Side-chain replacements in a minibinder against a plant BAG domain-containing protein

Target, a BAG domain-containing protein from Mesangiospermae: MRKNSRIQSAHRAISSVTMEVDKLAEQVSAIEKSISSGIKVPEVQITTLIEMLMRQALKLDSISAEGDATSLKNLQGKRVQKCVETLDVLKISNAKVKPVIVTTKWETFDPPRALAQWEIFD

Starting binder, 87 residues: SPTVKEIDEGVKKGQRLLEEGKYREALEEMEKTVREFKIVQKELIRRLKKLAKGPILEELLQRTFYAFAYVLMKMKTAVKKAEAANQ

Modelled complex:
Amino acid sequence: MRKNSRIQSAHRAISSVTMEVDKLAEQVSAIEKSISSGIKVPEVQITTLIEMLMRQALKLDSISAEGDATSLKNLQGKRVQKCVETLDVLKISNAKVKPVIVTTKWETFDPPRALAQWEIFD
Amino acid sequence: SPTVKEIDEGVKKGQRLLEEGKYREALEEMEKTVREFKIVQKELIRRLKKLAKGPILEELLQRTFYAFAYVLMKMKTAVKKAEAANQ
């Protein structure tokens, strides 16, 4: 295998990881938005995403990179680490989100504080 | 070559060094343990490719590696943060 072929193979492998990390980062952002809006997500969704990110971290580690590929590999490694750290924080925040019990209410009666407080669980 | 037992002992040693406030030594131990983990991971994957086993066994091993890598990443980060704060 010529040296140029190995460099191009490393760039392609890193590009594949980058595309997957982009998709996973979008899912991290979606979870963050949900939790910040007071919507609890299943914890398994967070832990599954961590596992998928760790898969990319291991793929990156297996790539022998030289030249410009080294900086690209390091960038994606830092992105993965940051995503995992964010998910760890989100796991804590998600655990603090209280369930919202939504009841169907008839429009003809309007309990003054029932919907606004939900604390009465109706 | 390193074993899963040696990696487990390296993680425990790194944790003890952190508890003792020996942050530089803890970082060195955790970096050594991460290098040993990479060798063990590579060797186990290599052995699985030689077995006439289904993809399920390989996926279960990979999931185990993901969980272990996650723990090591967090410990290495914690050691680096502790060392930086002490510097």
């Amino acid at each position: 295998m010529r040296k140029n072929s190995r460099i191009q193979s490393a760039h392609r492998a890193i590009s594949s990881v980058t595309m997957e990390v982009d998709k996973l980062a979008e899912q991290v952002s979606a979870i963050e938005k949900s939790i910040s809006s007071g919507i609890k997500v299943p914890e398994v969704q967070i832990t599954t995403l961590i596992e998928m990110l760790m898969r990319q971290a291991l793929k990156l580690d297996s790539i022998s990179a030289e030249g410009d590929a080294t900086s690209l590999k390091n960038l994606q490694g830092k992105r993965v680490q940051k995503c995992v750290e964010t998910l760890d924080v989100l796991k804590i925040s998600n655990a603090k989100v209280k369930p919202v019990i939504v009841t169907t209410k008839w429009e003809t009666f309007d309990p003054p504080r029932a919907l606004a407080q939900w604390e009465i669980f109706d | 070559s390193p074993t899963v037992k040696e990696i487990d002992e390296g993680v425990k040693k790194g944790q003890r060094l952190l508890e003792e406030g020996k942050y530089r030594e803890a970082l060195e131990e955790m970096e050594k343990t991460v290098r040993e983990f990479k060798i063990v991971q590579k060797e186990l994957i290599r052995r699985l490719k030689k077995l006439a086993k289904g993809p399920i066994l390989e996926e279960l091993l990979q999931r185990t590696f993901y969980a272990f890598a996650y723990v090591l990443m967090k410990m290495k980060t914690a050691v680096k943060k502790a060392e930086a704060a002490n510097q």

The site lay on the target's helices, where hydrophobic Ile50, Met54, Leu58 and Val84 sat among polar and charged residues, including Thr47, Glu51, Arg55, Gln81, Asp88 and Lys91. The starting binder could not be placed on the target with confidence. Nothing was measured at the bench; all structures and binding outcomes were computed.

1. E59Q with M73V: a worse binder by prediction. Both replacements lay in binder helix 4, one removing a charge and the other trading flexible methionine for short, branched valine. Neither this mutant nor the starting design had a reliable placement, so contacts could not explain the loss. The starting design remained the incumbent, the best so far.

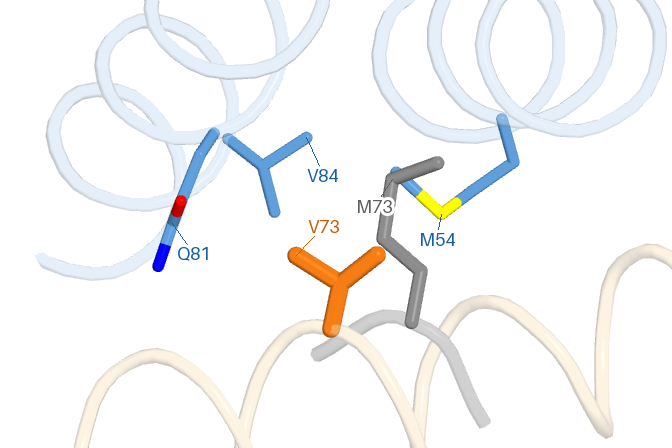
M73V near target Met54, Gln81 and Val84, with the old binder laid onto the new pose (old side chain gray, new orange, target residues blue). In every panel, a dashed line is a polar contact in that particular model; the text follows the consensus of the predictions, so the two can differ.

2. With Y66F and K74R made, binding was likely to be poorer. In helix 4, Tyr66 lost its hydroxyl and Lys74 became a larger cation. These were conservative changes, and with the complex still ill defined I could not trace the decline to either.

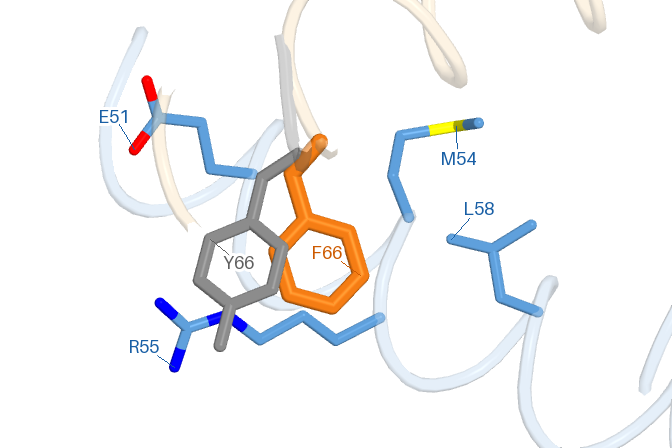
Y66F near target Glu51, Met54, Arg55 and Leu58, with the old binder laid onto the new pose.

3. Introducing L57D and M73F was predicted to improve binding greatly. A well-defined complex appeared where there had been none, with binder Phe73 lying against target Met54, Ala57, Val80, Gln81 and Val84. Asp57, in a binder loop, made no lasting contact. A rigid ring plausibly suited this largely nonpolar patch better than methionine or valine, although the replacements were not tested apart. This mutant became the incumbent.

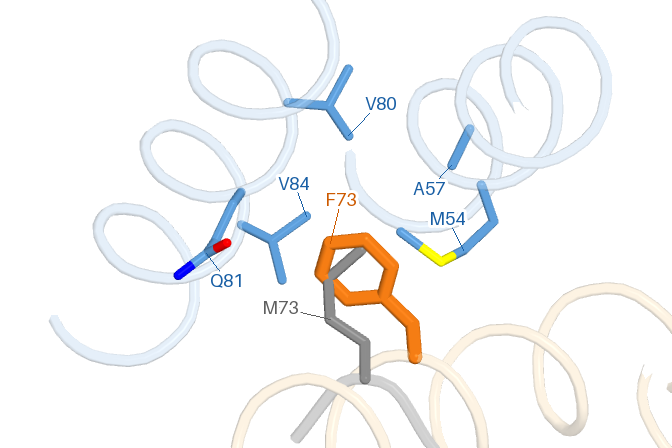
M73F among target Met54, Ala57, Val80, Gln81 and Val84.

4. For L44Y with Y66H, predicted affinity was greatly diminished versus the incumbent. Leu44, in binder helix 3, had made no persistent contact, whereas Tyr66 had rested on target Glu51, Met54, Arg55 and Leu58. The mutant could not be placed reliably. Smaller, more polar histidine may have covered that surface poorly, though the added bulk at position 44 could also have mattered.

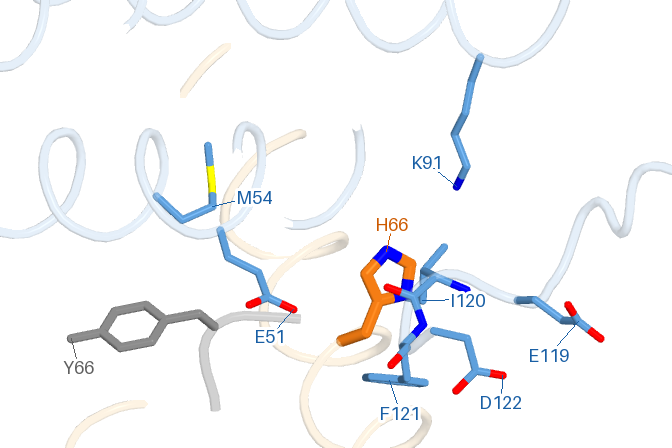
Y66H laid onto the earlier pose, with target residues including Glu51, Met54, Lys91 and Phe121.

5. Computed against the incumbent, R47Y with A67K was strongly negative for binding. Binder Arg47, in helix 3, had leaned on target Phe121 and hydrogen-bonded to its backbone; tyrosine kept neither interaction. In helix 4, Ala67 had held no regular contact, and Lys67 only grazed target Glu51. The binder shifted, apparently gaining little in exchange for the arginine.

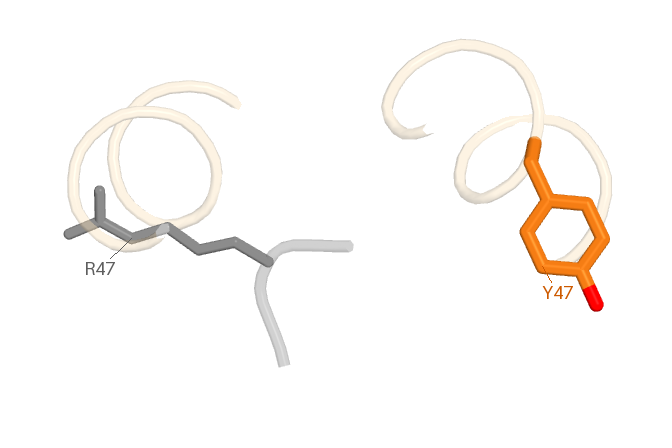
R47Y, with the old binder laid onto the new pose and no target residue near enough to draw.

6. Y66W with F73L: a much worse binder in the prediction. Binder Tyr66 and Phe73 had shared target Met54, one extending toward Leu58 and the other toward Val84. With one ring enlarged and the other removed, no dependable complex remained. Both new side chains were hydrophobic, which suggested that shape mattered too.

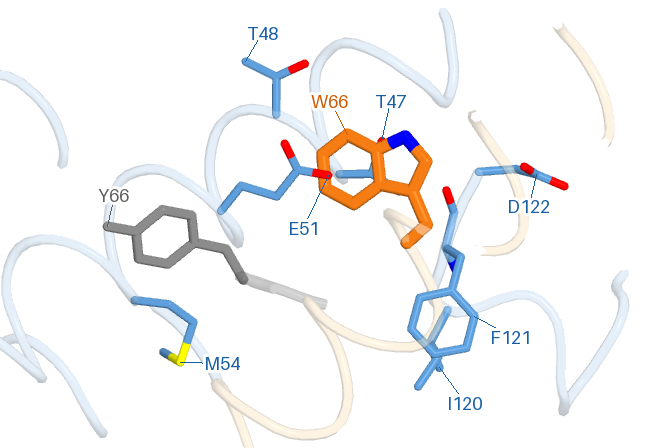
Y66W laid onto the earlier pose, with target residues including Thr47, Thr48, Glu51 and Met54.

7. With Q41E and Q62M made, binding was expected to be better. Binder loop position 41 had no stable contact before or after, and Met62 in helix 4 gave up the glutamine's hydrogen bond to target Arg55. The binder moved, however, so that its Arg47 formed a salt bridge with target Glu51 and its Ala67 settled against the same residue. Binder Lys12 and Lys74 lost their bridges to target Asp61 and Asp88, respectively, and binder Gln15 eased away from target Leu58. The gain may have come from this reseating, and both replacements were carried forward.

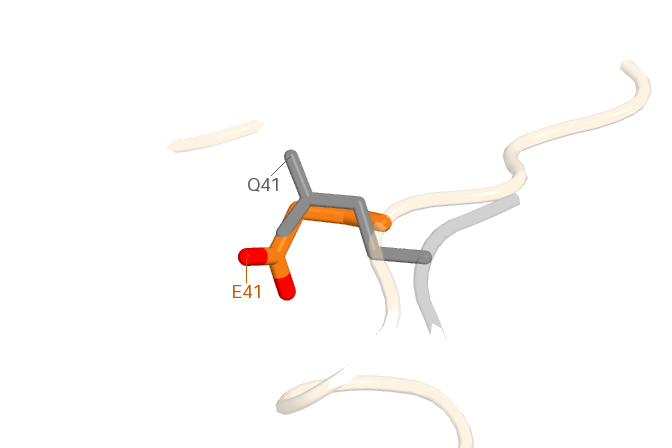
Q41E, with the old binder laid onto the new pose and no target residue within drawing range.

8. Introducing Y66E and F73A was predicted to weaken binding severely. Binder Tyr66 had still covered target Glu51, Met54, Arg55 and Leu58, while Phe73 met Met54, Gln81 and Val84. The mutant had no trustworthy placement. Removing both rings probably stripped away much of the nonpolar contact, and target Glu51 may have repelled the new carboxylate.

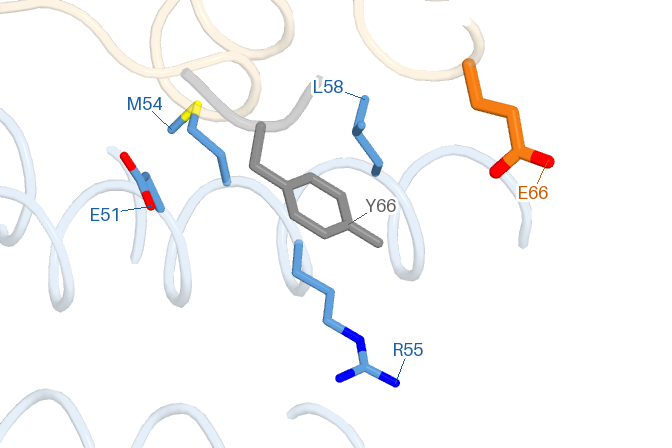
Y66E laid onto the earlier pose, beside target Glu51, Met54, Arg55 and Leu58.

9. For R47K with Y66D, modelled affinity fell far below the incumbent's. The placement became uncertain, leaving no clear counterpart to binder Arg47's bridge with target Glu51 or to Tyr66's broad contact. Since lysine kept the positive charge, I suspected the short, acidic aspartate more, but this mutant could not separate them.

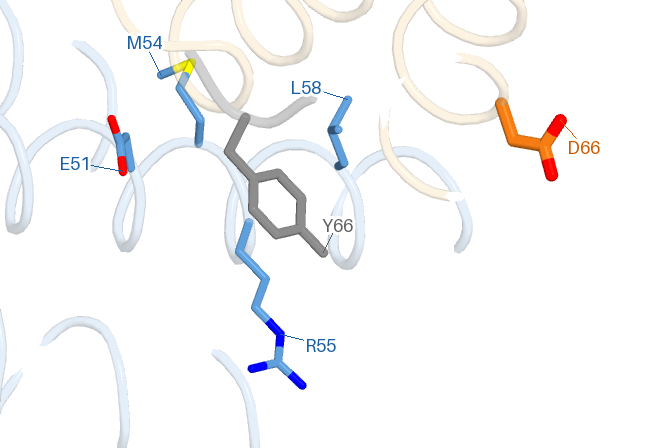
Y66D laid onto the earlier pose, facing target Glu51, Met54, Arg55 and Leu58.

10. The computed outcome of R63H with Y70M was sharply negative for binding. In binder helix 4, Arg63 had formed a salt bridge with target Glu51, while Tyr70 lay across target Ile50, Met54, Val84 and Asp88 and hydrogen-bonded to the last. Histidine is mostly neutral and methionine lacks both ring and hydroxyl, which may be why no convincing complex emerged.

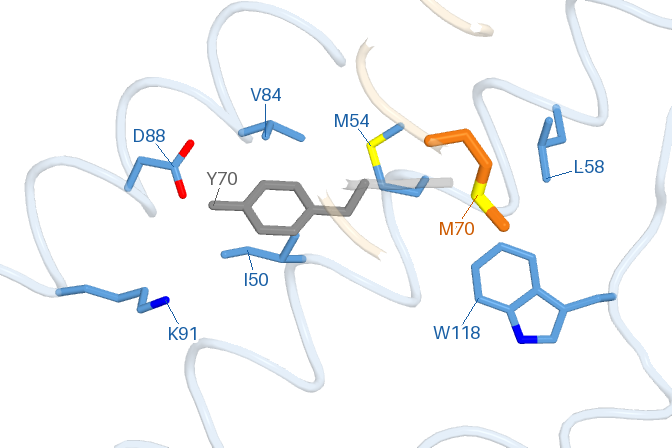
Y70M with target residues including Ile50, Met54, Val84 and Asp88.

11. Q15I with Y66R: a far worse binder as modelled. Gln15, in binder helix 1, had only brushed target Leu58, and the mutant could not be positioned with any certainty. Arginine at 66 might in principle have paired with target Glu51, but it probably substituted poorly for a ring over Met54 and Leu58, with positive Arg55 close by.

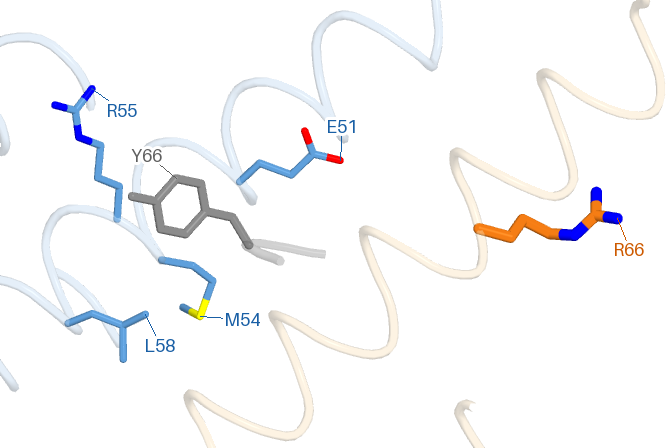
Y66R laid onto the earlier pose, near target Glu51, Met54, Arg55 and Leu58.

12. With Q15L and Y70A made, binding was expected to be much poorer. Alanine was too short to reproduce binder Tyr70's cover of target Ile50, Met54 and Val84, and could not replace its hydrogen bond to Asp88. The complex became ill defined. Any benefit from leucine, where binder Gln15 had skimmed target Leu58, evidently fell short.

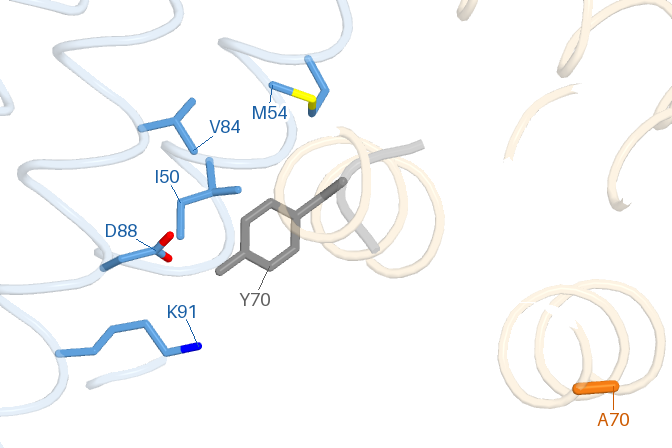
Y70A laid onto the earlier pose, with target Ile50, Met54, Val84, Asp88 and Lys91.

13. Introducing Y66W and F73H was predicted to weaken binding greatly. Both positions remained aromatic, yet the incumbent's arrangement around target Met54 gave way to an unreliable placement. Tryptophan may have been too bulky or histidine too polar; Y66W was never tested with Phe73 intact.

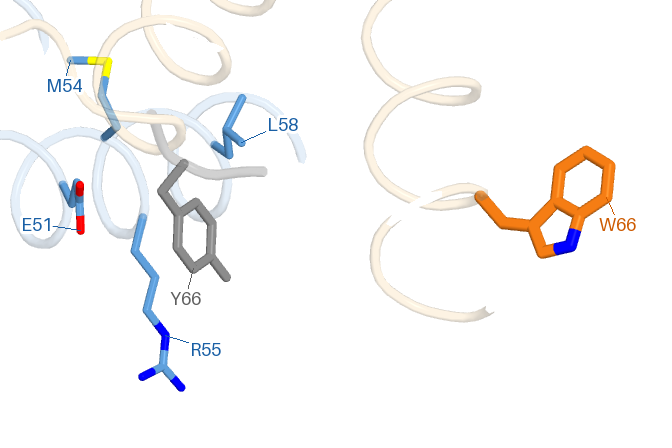
Y66W laid onto the earlier pose, beside target Glu51, Met54, Arg55 and Leu58.

14. For L60E with A67Y, predicted affinity improved over the incumbent. Both lay in helix 4, where position 60 made no sustained contact in either form. Binder Ala67 had reached only target Glu51, but Tyr67 also rested on target Thr47 and hydrogen-bonded to Lys91. The binder shifted, and its Lys74 regained the salt bridge to target Asp88. Tyrosine seemed the likelier contributor, its ring and hydroxyl suiting this polar edge, though it was not tested alone. Both replacements were kept.

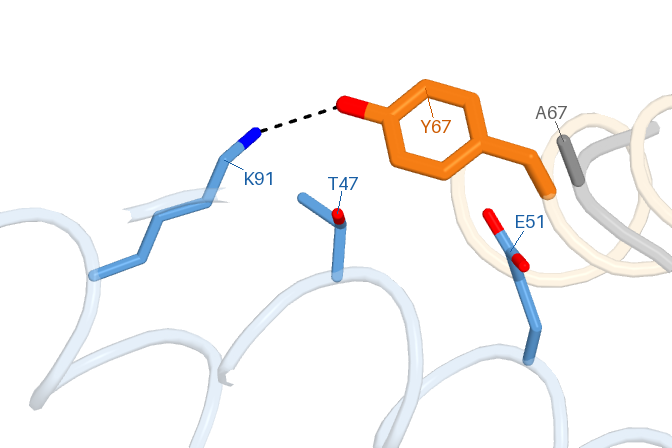
A67Y with target Thr47, Glu51 and Lys91.

15. Computed against the incumbent, G21K with E31I was positive for binding. Neither binder position, 21 in a loop or 31 in helix 2, engaged the target consistently before or after, so the contacts did not explain the gain. An effect on the binder's fold or net charge was possible. This mutant became the incumbent.

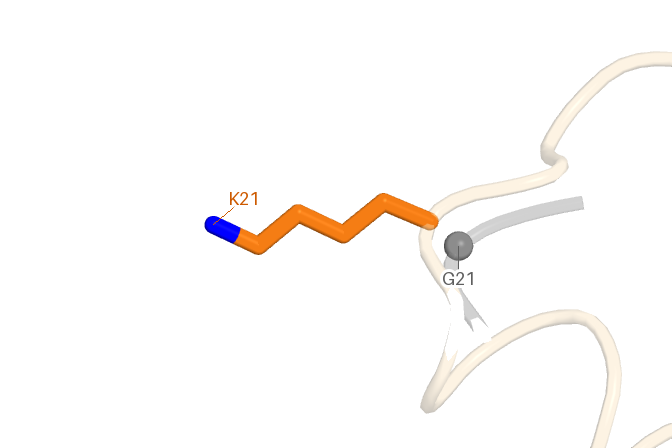
G21K, with no target residue close enough to be drawn.

16. R63K with K74Y: a worse binder by prediction. Binder Arg63 had hydrogen-bonded to target Thr48 and bridged to Glu51, whereas lysine scarcely reached Glu51. Tyr74 still lay against target Asp88, but offered a hydrogen bond in place of a salt bridge. As the binder moved, its Glu41 lost a salt bridge it had by then formed with target Lys91, Tyr67 lost its hydrogen bond to that lysine, and Phe73 left target Val84. Weaker charge pairing probably loosened the seating.

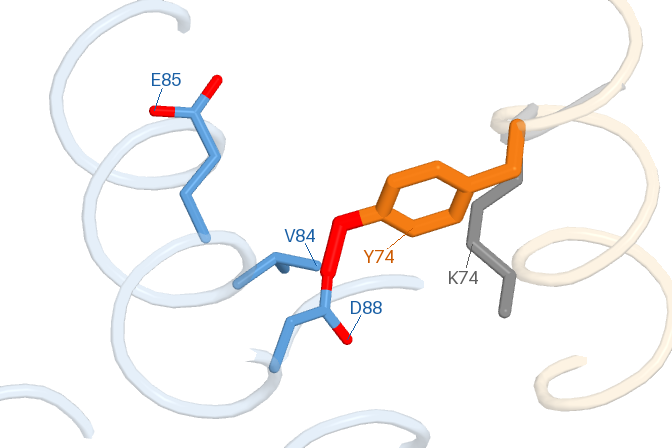
K74Y near target Val84, Glu85 and Asp88, with the old binder laid onto the new pose.

17. With Y70E and F73L made, binding was expected to be far poorer. Binder Glu70 still met target Met54 and Val84, but lost Ile50 and put a negative charge beside Asp88, the tyrosine's former hydrogen-bond partner. Leu73 touched target Met54 instead of Gln81 and Val84. The binder shifted, its Tyr67 leaving target Thr47 and Glu51 and its Glu41 parting from Lys91. Repulsion and poorer fit may both have contributed.

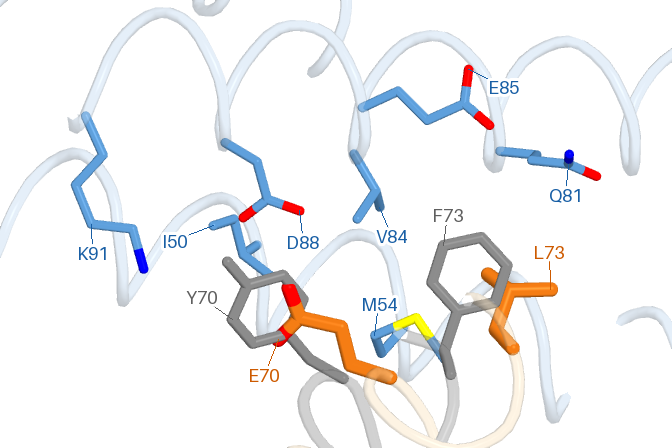
Y70E and F73L with target residues including Ile50, Met54, Gln81, Val84 and Asp88.

The best design was mutant 15, which carried G21K, E31I, Q41E, L57D, L60E, Q62M, A67Y and M73F. It had a confidently modelled interface and was predicted to bind far better than the start.

Final sequence: SPTVKEIDEGVKKGQRLLEEKKYREALEEMIKTVREFKIVEKELIRRLKKLAKGPIDEEELMRTFYYFAYVLFKMKTAVKKAEAANQ

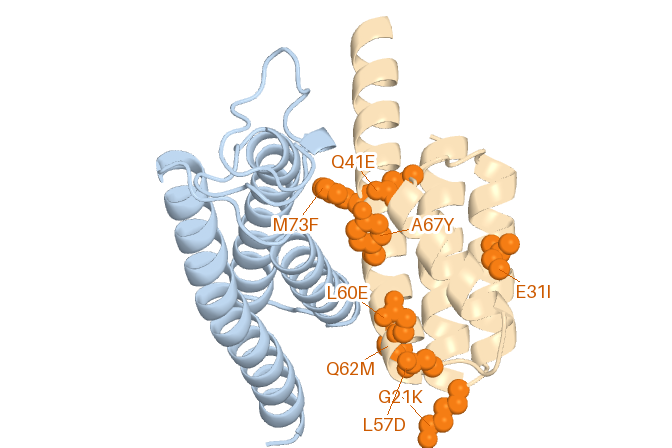
The whole final complex, with the target pale blue, the binder pale orange and side chains that differ from the start as orange spheres.

The predictions favored an aromatic face on binder helix 4. Tyr66 covered target Met54 and Leu58, Tyr70 spanned Ile50, Met54 and Val84 while hydrogen-bonding to Asp88, and Phe73 met Gln81 and Val84. Tyr67 extended that face to target Thr47, Glu51 and Lys91. Binder Val11 and Phe65 also lay against target Leu58, but were never varied.

Around the rings, the predictions favored complementary charges: binder arginines at 47 and 63 for target Glu51, lysine at 74 for Asp88, and glutamate at 41 for Lys91. They argued against shrinking or charging the rings at 66, 70 and 73, enlarging Tyr66 to tryptophan, placing an acid beside target Glu51 or Asp88, and giving up the salt bridges at 47, 63 and 74. Because every mutant carried two replacements, each of these preferences remained an inference from paired changes.